A phenylalanine sits at the heart of the binding site on this target, a GntR family transcriptional regulator from Bacillus mycoides. The binder, a 71-residue miniprotein, lays its first and third helices around that ring. Every structure and binding outcome here is a computer prediction, not a measurement.

Target: MRIDFKFNIPIYIQITEFIKNQITSGYLKPGDKLASVRELEDQLQVSSNTIQHAFRELEKEDIIIISRGRGRYVTNNLDKISRLCKTRERELVSSFINGMEDLGFVKEEIFSTTLSFVKGNL

Starting binder: SRERVVRAFRELLEFLERRLRFKNGGRLSEEDRAMLDELYEKFERYKADGSDEELLQLFADVLARIAEVFQ

The two are predicted to dock like this:
């Protein structure tokens, strides 16, 4: 299990994104126990303080929960997981649109194609 | 730059596949597997000899399928 950390982004943010991607991919399921601070420290070669910071951010978002004496778990709140997946979807769509713009497409061309299809589905 | 768009689209296909598996307890239904196989085949054809406009049409198809998963 590896992360290629980018140096221009705070490491704790990259750890939160790593865990969110494990959840949205289905690797971590609702109710699954997360790796401990020590396990992540060993796996990622990152300080315990940085990992605890990432965990606090995920807890603030209600993505993970603490069970006292047992550790940290993925939320069972499926609405939270669904919202997380929608956020990931928007990121991936934006990345693709940016790639098409790099190829010379203008946003009007891209949106015209997708908007026509979306209207057909409403 | 074409490589960038290819990587971005591959991530979208992988996202769709993971969402379909998550919906079905980790397994793909026969219908979903057939649909994904067709999308991956079209993507391989695009990479081999396709136009970028063909990729845009495929993108619209993938978005429609993602929208169906979230309904």
């Amino acid at each position: 299990m590896r992360i290629d950390f980018k140096f221009n982004i705070p490491i704790y943010i990259q750890i939160t994104e790593f865990i969110k991607n494990q959840i949205t991919s289905g690797y971590l399921k609702p109710g699954d126990k997360l790796a401990s601070v020590r396990e992540l420290e060993d796996q990622l070669q990152v300080s315990s303080n940085t990992i605890q910071h990432a965990f606090r951010e995920l807890e603030k978002e209600d993505i993970i929960i603490i069970s006292r004496g047992r550790g940290r778990y993925v939320t069972n709140n499926l609405d939270k997981i669904s919202r997380l997946c929608k956020t990931r979807e928007r990121e991936l769509v934006s990345s693709f649109i940016n790639g098409m713009e790099d190829l010379g497409f203008v946003k009007e061309e891209i949106f015209s194609t997708t908007l026509s299809f979306v209207k057909g589905n409403l | 730059s074409r490589e960038r768009v290819v990587r971005a689209f591959r991530e979208l296909l992988e996202f769709l596949e993971r969402r379909l598996r998550f919906k079905n307890g980790g397994r793909l239904s026969e219908e979903d597997r057939a649909m994904l196989d067709e999308l991956y085949e079209k993507f391989e054809r695009y990479k081999a000899d396709g136009s970028d406009e063909e990729l845009l049409q495929l993108f619209a198809d993938v978005l429609a399928r993602i929208a169906e998963v979230f309904q």

That phenylalanine is F96. Such labels denote target residues, while binder residues go by position. Each design alters the parent, the best binder so far.

## Design 1: Positions 9 and 64

With F to V at position 9 and A to I at position 64, the prediction is a large decrease in binding. No reliable complex emerges. Valine may reach F96 less well than the old ring, or isoleucine may crowd F117 and N121, which alanine only grazes.

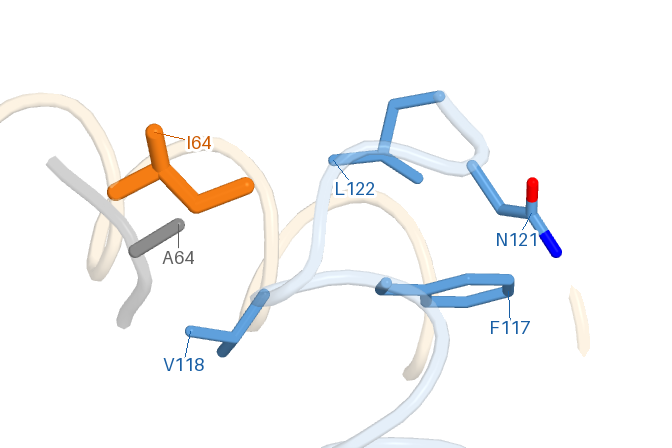
A to I at position 64 near F117, V118, N121 and L122, with the old side chain gray, the new one orange and target residues blue. Only one of the repeated predictions is pictured each time, with dashes for its possible hydrogen bonds; the text goes by what most predictions agree on, which may be fewer bonds.

## Design 2: Positions 15, 53 and 55

A binder with F to L at position 15, E to D at position 53 and L to R at position 55 should bind far less avidly than the parent. Its placement is uncertain. Plausible costs are losing the ring that spans C85, R88, E89 and L92, and putting a charge where leucine meets F96.

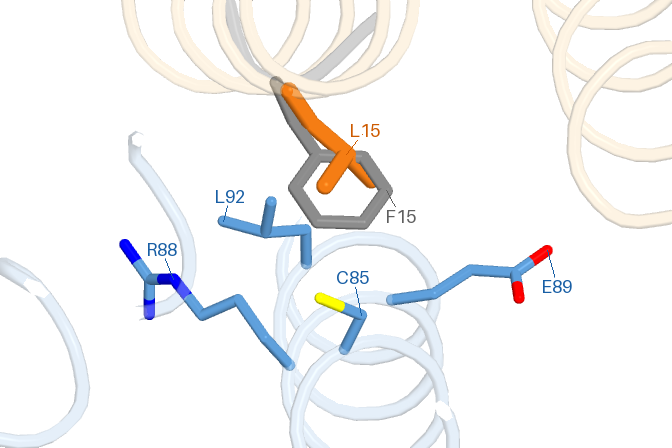
F to L at position 15, overlaid on the parent's pose, with C85, R88, E89 and L92.

## Design 3: Positions 59, 61 and 70

With F to G at position 59, D to E at position 61 and F to M at position 70, predicted affinity rises. Position 59 gives up its packing against F96 and T114, and positions 5, 9 and 55 also lose F96. However, the leucine at 63 gains V93 and F96, perhaps because removing a ring lets helix 3 settle differently. The longer glutamate reaches F117, and flexible methionine adds E89 to C85 and K86. All three changes enter the parent, their individual contributions unknown.

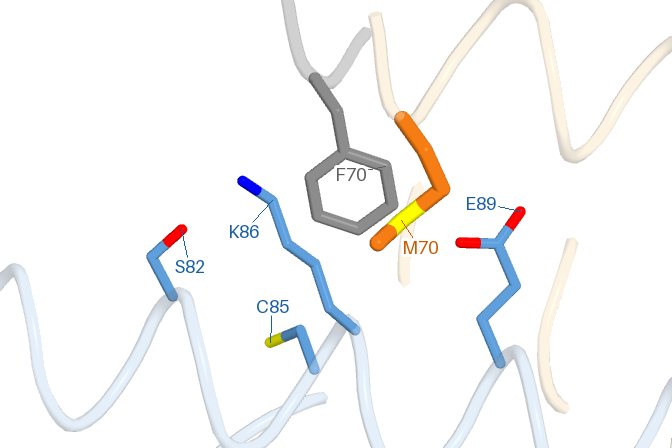
F to M at position 70, with S82, C85, K86 and E89.

## Design 4: Positions 60 and 61

Set against the parent, a variant with A to P at position 60 and E to K at position 61 is predicted to bind more weakly. Alanine fits against T113, T114 and F117, whereas proline only brushes I110 and may distort helix 3. Lysine loses the contact with F117.

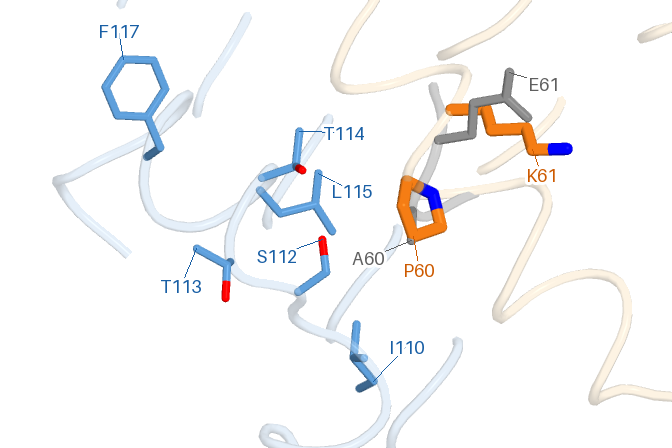
A to P at position 60 and E to K at position 61, with I110, T113, T114 and F117.

## Design 5: Positions 52 and 57

Placing D to N at position 52 and Q to E at position 57 in the parent leaves modelled binding about where it was. Asparagine lies against L103 and F105 as aspartate does, suggesting that the charge is dispensable. Position 57 still only skims T113 and F117. The parent stands.

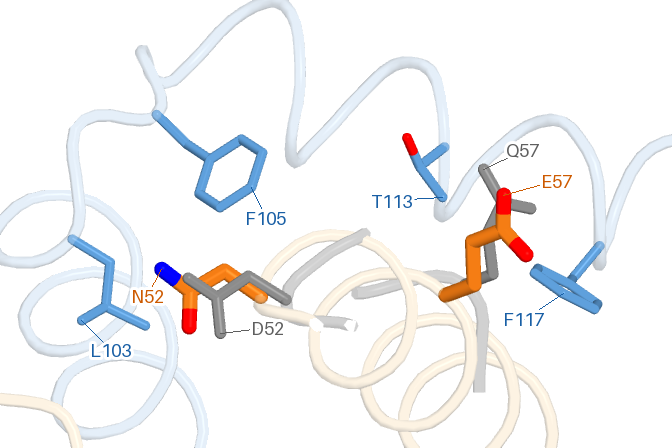
D to N at position 52 and Q to E at position 57, with L103, F105, T113 and F117.

## Design 6: Positions 15 and 57

For F to Y at position 15 and Q to I at position 57, the prediction is a decrease in binding. Tyrosine keeps the ring's contacts and hydrogen bonds to E89, while isoleucine gains F117. Losses elsewhere may outweigh these gains: position 19 loses its hydrogen bond to the T24 backbone, 66 leaves E89, and 70 leaves C85.

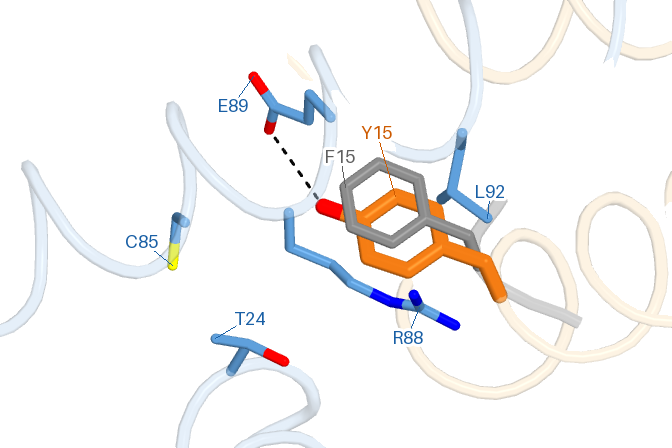
F to Y at position 15, with T24, C85, R88, E89 and L92.

## Design 7: Positions 2 and 18

The binder with R to T at position 2 and R to Q at position 18 is expected to bind more avidly than the parent. Glutamine keeps S25 while removing a positive charge near R88, which plausibly relieves repulsion. Position 2 grazes L103 either way. Positions 5 and 9 regain F96, although 11 loses its salt bridge to R88. Both changes are kept.

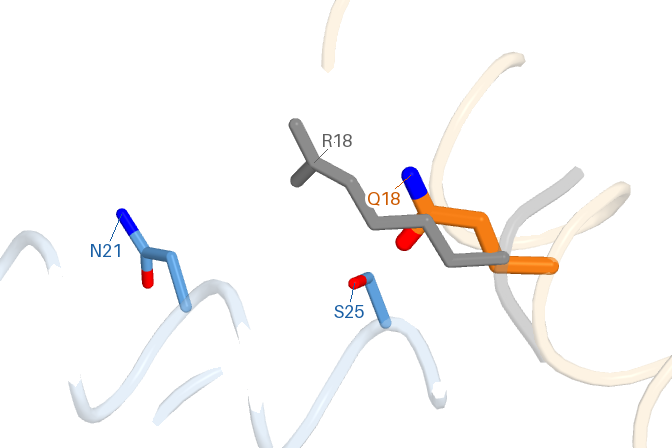
R to Q at position 18, with N21 and S25.

## Design 8: Positions 4, 19 and 65

With R to L at position 4, R to D at position 19 and R to E at position 65, affinity probably sinks far below the parent's. The complex is too uncertain to inspect. In the parent, position 4 forms a salt bridge with D102, which leucine cannot do, and 19 reaches the T24 backbone. Position 65 has no lasting contact.

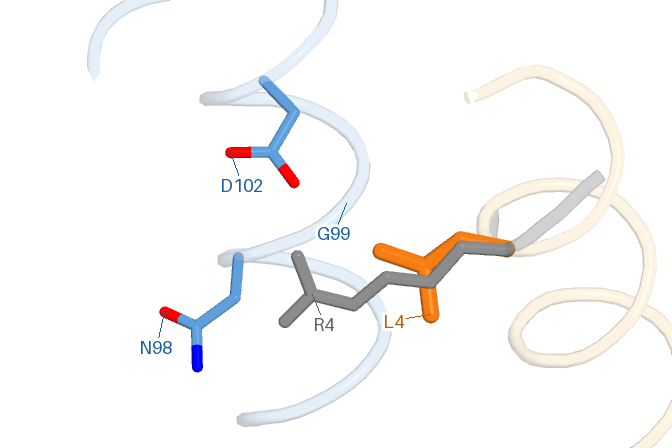
R to L at position 4, overlaid on the parent's pose, with N98, G99 and D102.

## Design 9: Positions 52, 53 and 66

Compared with the parent, a variant with D to P at position 52, E to R at position 53 and I to L at position 66 binds more weakly in the prediction. Arginine turns a like-charge encounter with E109 into a salt bridge, and leucine keeps E89. Proline, however, loses L103, and the alanine at 8 leaves F96.

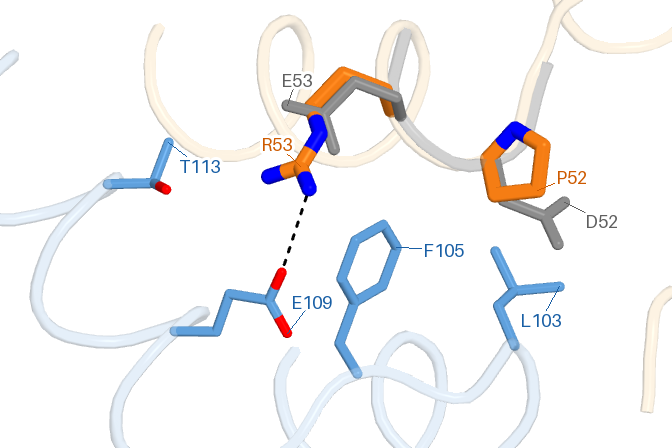
D to P at position 52 and E to R at position 53, with L103, F105, E109 and T113.

## Design 10: Positions 52 and 53

D to P at position 52 and E to R at position 53, on their own, shift predicted binding unfavorably. The previous loss therefore does not require the change at 66. The salt bridge forms again and proline keeps L103, but positions 5 and 8 slip off F96.

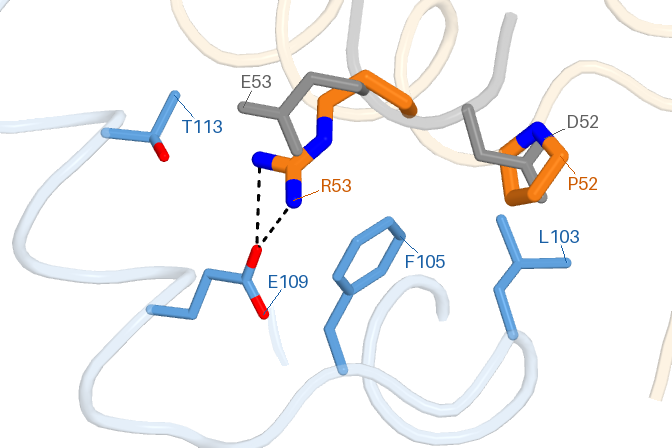
D to P at position 52 and E to R at position 53, with L103, F105, E109 and T113.

## Design 11: Positions 11 and 70

With E to M at position 11 and M to L at position 70, computed binding decreases. Methionine at 11 adds E91 and S95 to L92. At 70, the branched leucine retains only E89, apparently lacking the reach for C85 and K86. Positions 5 and 8 again lose F96.

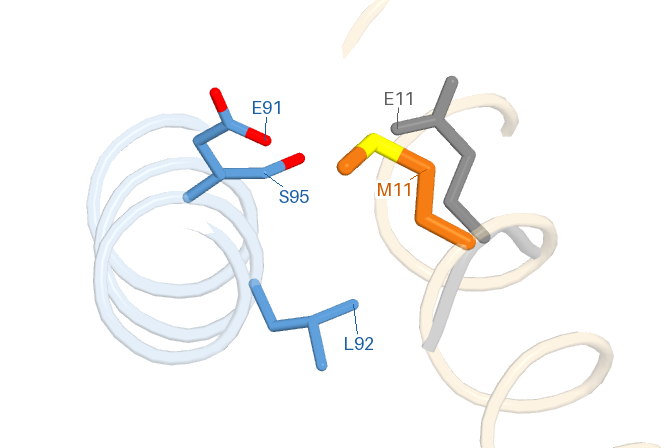
E to M at position 11, with the parent overlaid on the new pose, near E91, L92 and S95.

## Design 12: Positions 9, 52 and 56

A binder with F to H at position 9, D to E at position 52 and L to Y at position 56 should bind far less avidly than the parent. Histidine and glutamate keep the old contacts, though histidine is a more polar partner for F96. Tyrosine trades E109 and I110 for F96 and a hydrogen bond to T113. Its bulk may displace positions 5 and 8, which lose F96.

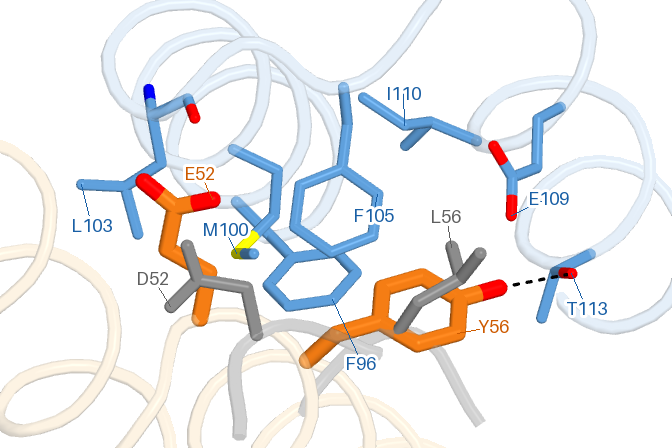
L to Y at position 56 and D to E at position 52, with F96, M100, L103, F105, I110 and T113.

## Design 13: Positions 22 and 61

With F to I at position 22 and E to N at position 61, affinity probably climbs above the parent's. Isoleucine rests against G26, where phenylalanine has no stable contact, and asparagine keeps F117 without a charge. Either could help, but these modest differences do not fully explain the gain. Both changes carry forward.

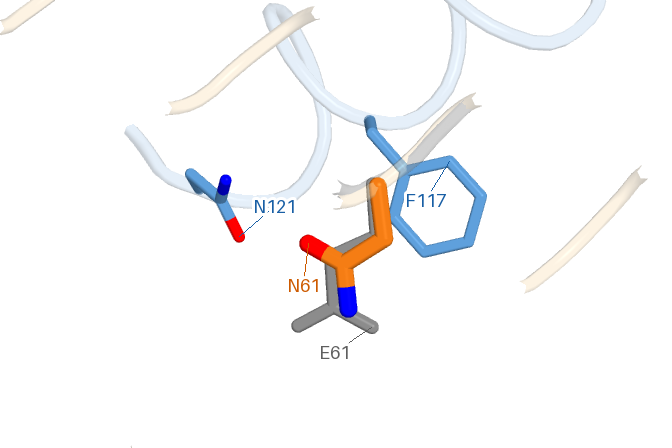
E to N at position 61, with F117 and N121.

## Design 14: Positions 39 and 53

The parent and a variant with L to I at position 39 and E to R at position 53 are predicted to bind about equally. Position 39, in helix 2, stays off the target. Arginine pairs with E109 without evident benefit or harm, which points to proline as the likelier problem in designs 9 and 10. Neither change is kept.

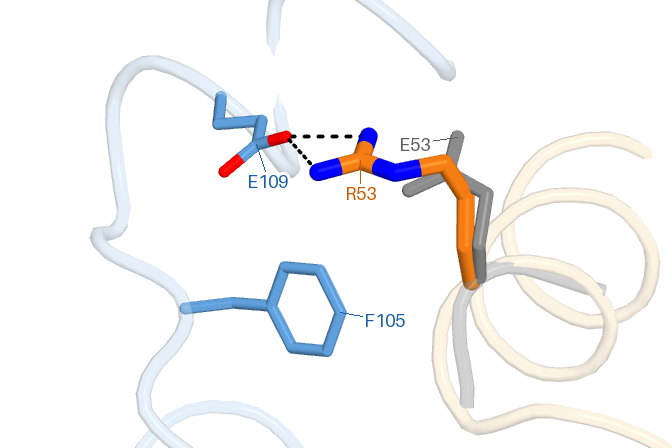
E to R at position 53, with F105 and E109.

## Design 15: Positions 52, 57 and 65

Introducing D to P at position 52, Q to E at position 57 and R to A at position 65 shifts modelled binding sharply downward. Proline keeps L103 and F105, glutamate gains F117, and alanine loses a faint touch on N121. Positions 5 and 8 leave F96. Because glutamate at 57 is tolerated in design 5, suspicion falls on proline, though 65 may contribute.

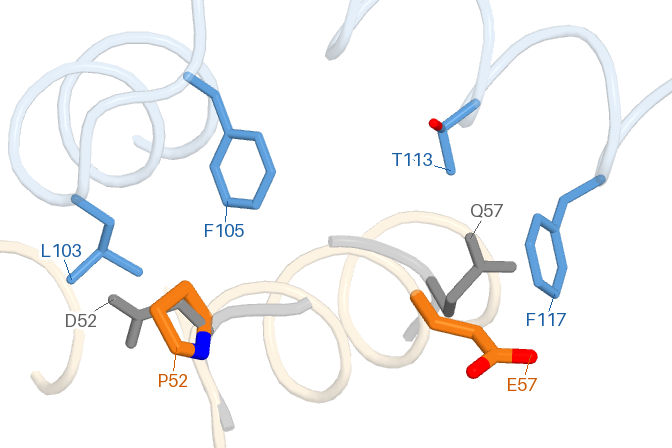
D to P at position 52 and Q to E at position 57, with L103, F105, T113 and F117.

## Design 16: Positions 19 and 55

For R to Q at position 19 and L to A at position 55, the prediction is a large decrease in binding. Glutamine preserves the hydrogen bond to T24 but loses C85. Alanine barely reaches M100, where leucine packs, probably leaving a hydrophobic gap. Positions 5 and 8 lose F96 too.

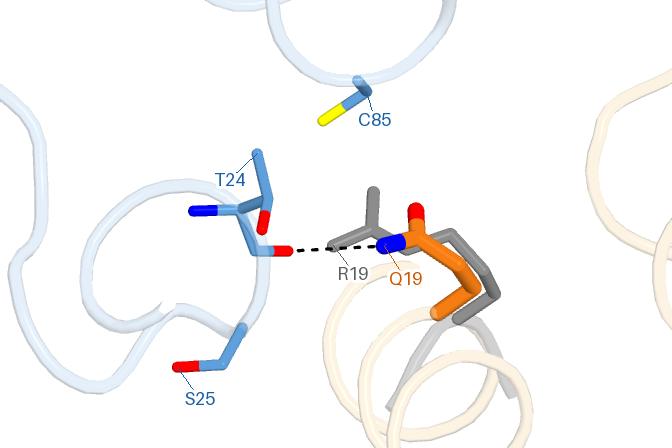
R to Q at position 19, with T24, S25 and C85.

## What the target favors

Design 13 is the best overall, with predicted binding far stronger than the starting binder's and a confidently modelled interface.

Final binder: STERVVRAFRELLEFLEQRLRIKNGGRLSEEDRAMLDELYEKFERYKADGSDEELLQLGANVLARIAEVMQ

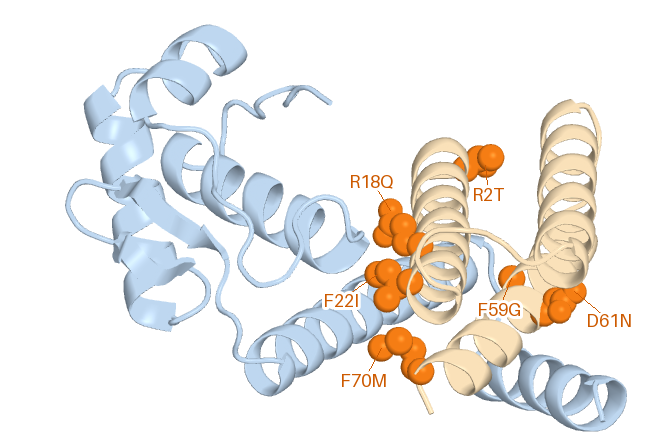
The final complex, with the target pale blue, the binder pale orange and side chains that differ from the start as orange spheres.

The predictions favor a hydrophobic cluster around F96, built from binder V5, A8, F9, L12 and L63, with binder L55 and L56 covering M100. Many weaker designs pull positions 5 and 8 away from F96. Small residues appear to suit positions 59, 60 and 64, and a small polar one suits 52, beside L103 and F105.

At the other end, the favored binder has phenylalanine at 15 against L92, neutral glutamine at 18 near R88, long arginine at 19 reaching T24 and C85, isoleucine at 22 against G26, and flexible methionine at 70 across C85, K86 and E89.

Because changes come in groups, these assignments remain inferences. The predictions argue against proline at 52 or 60, shrinking or charging 55, enlarging 56, and accepting an extra hydrogen bond or salt bridge at the expense of packing elsewhere.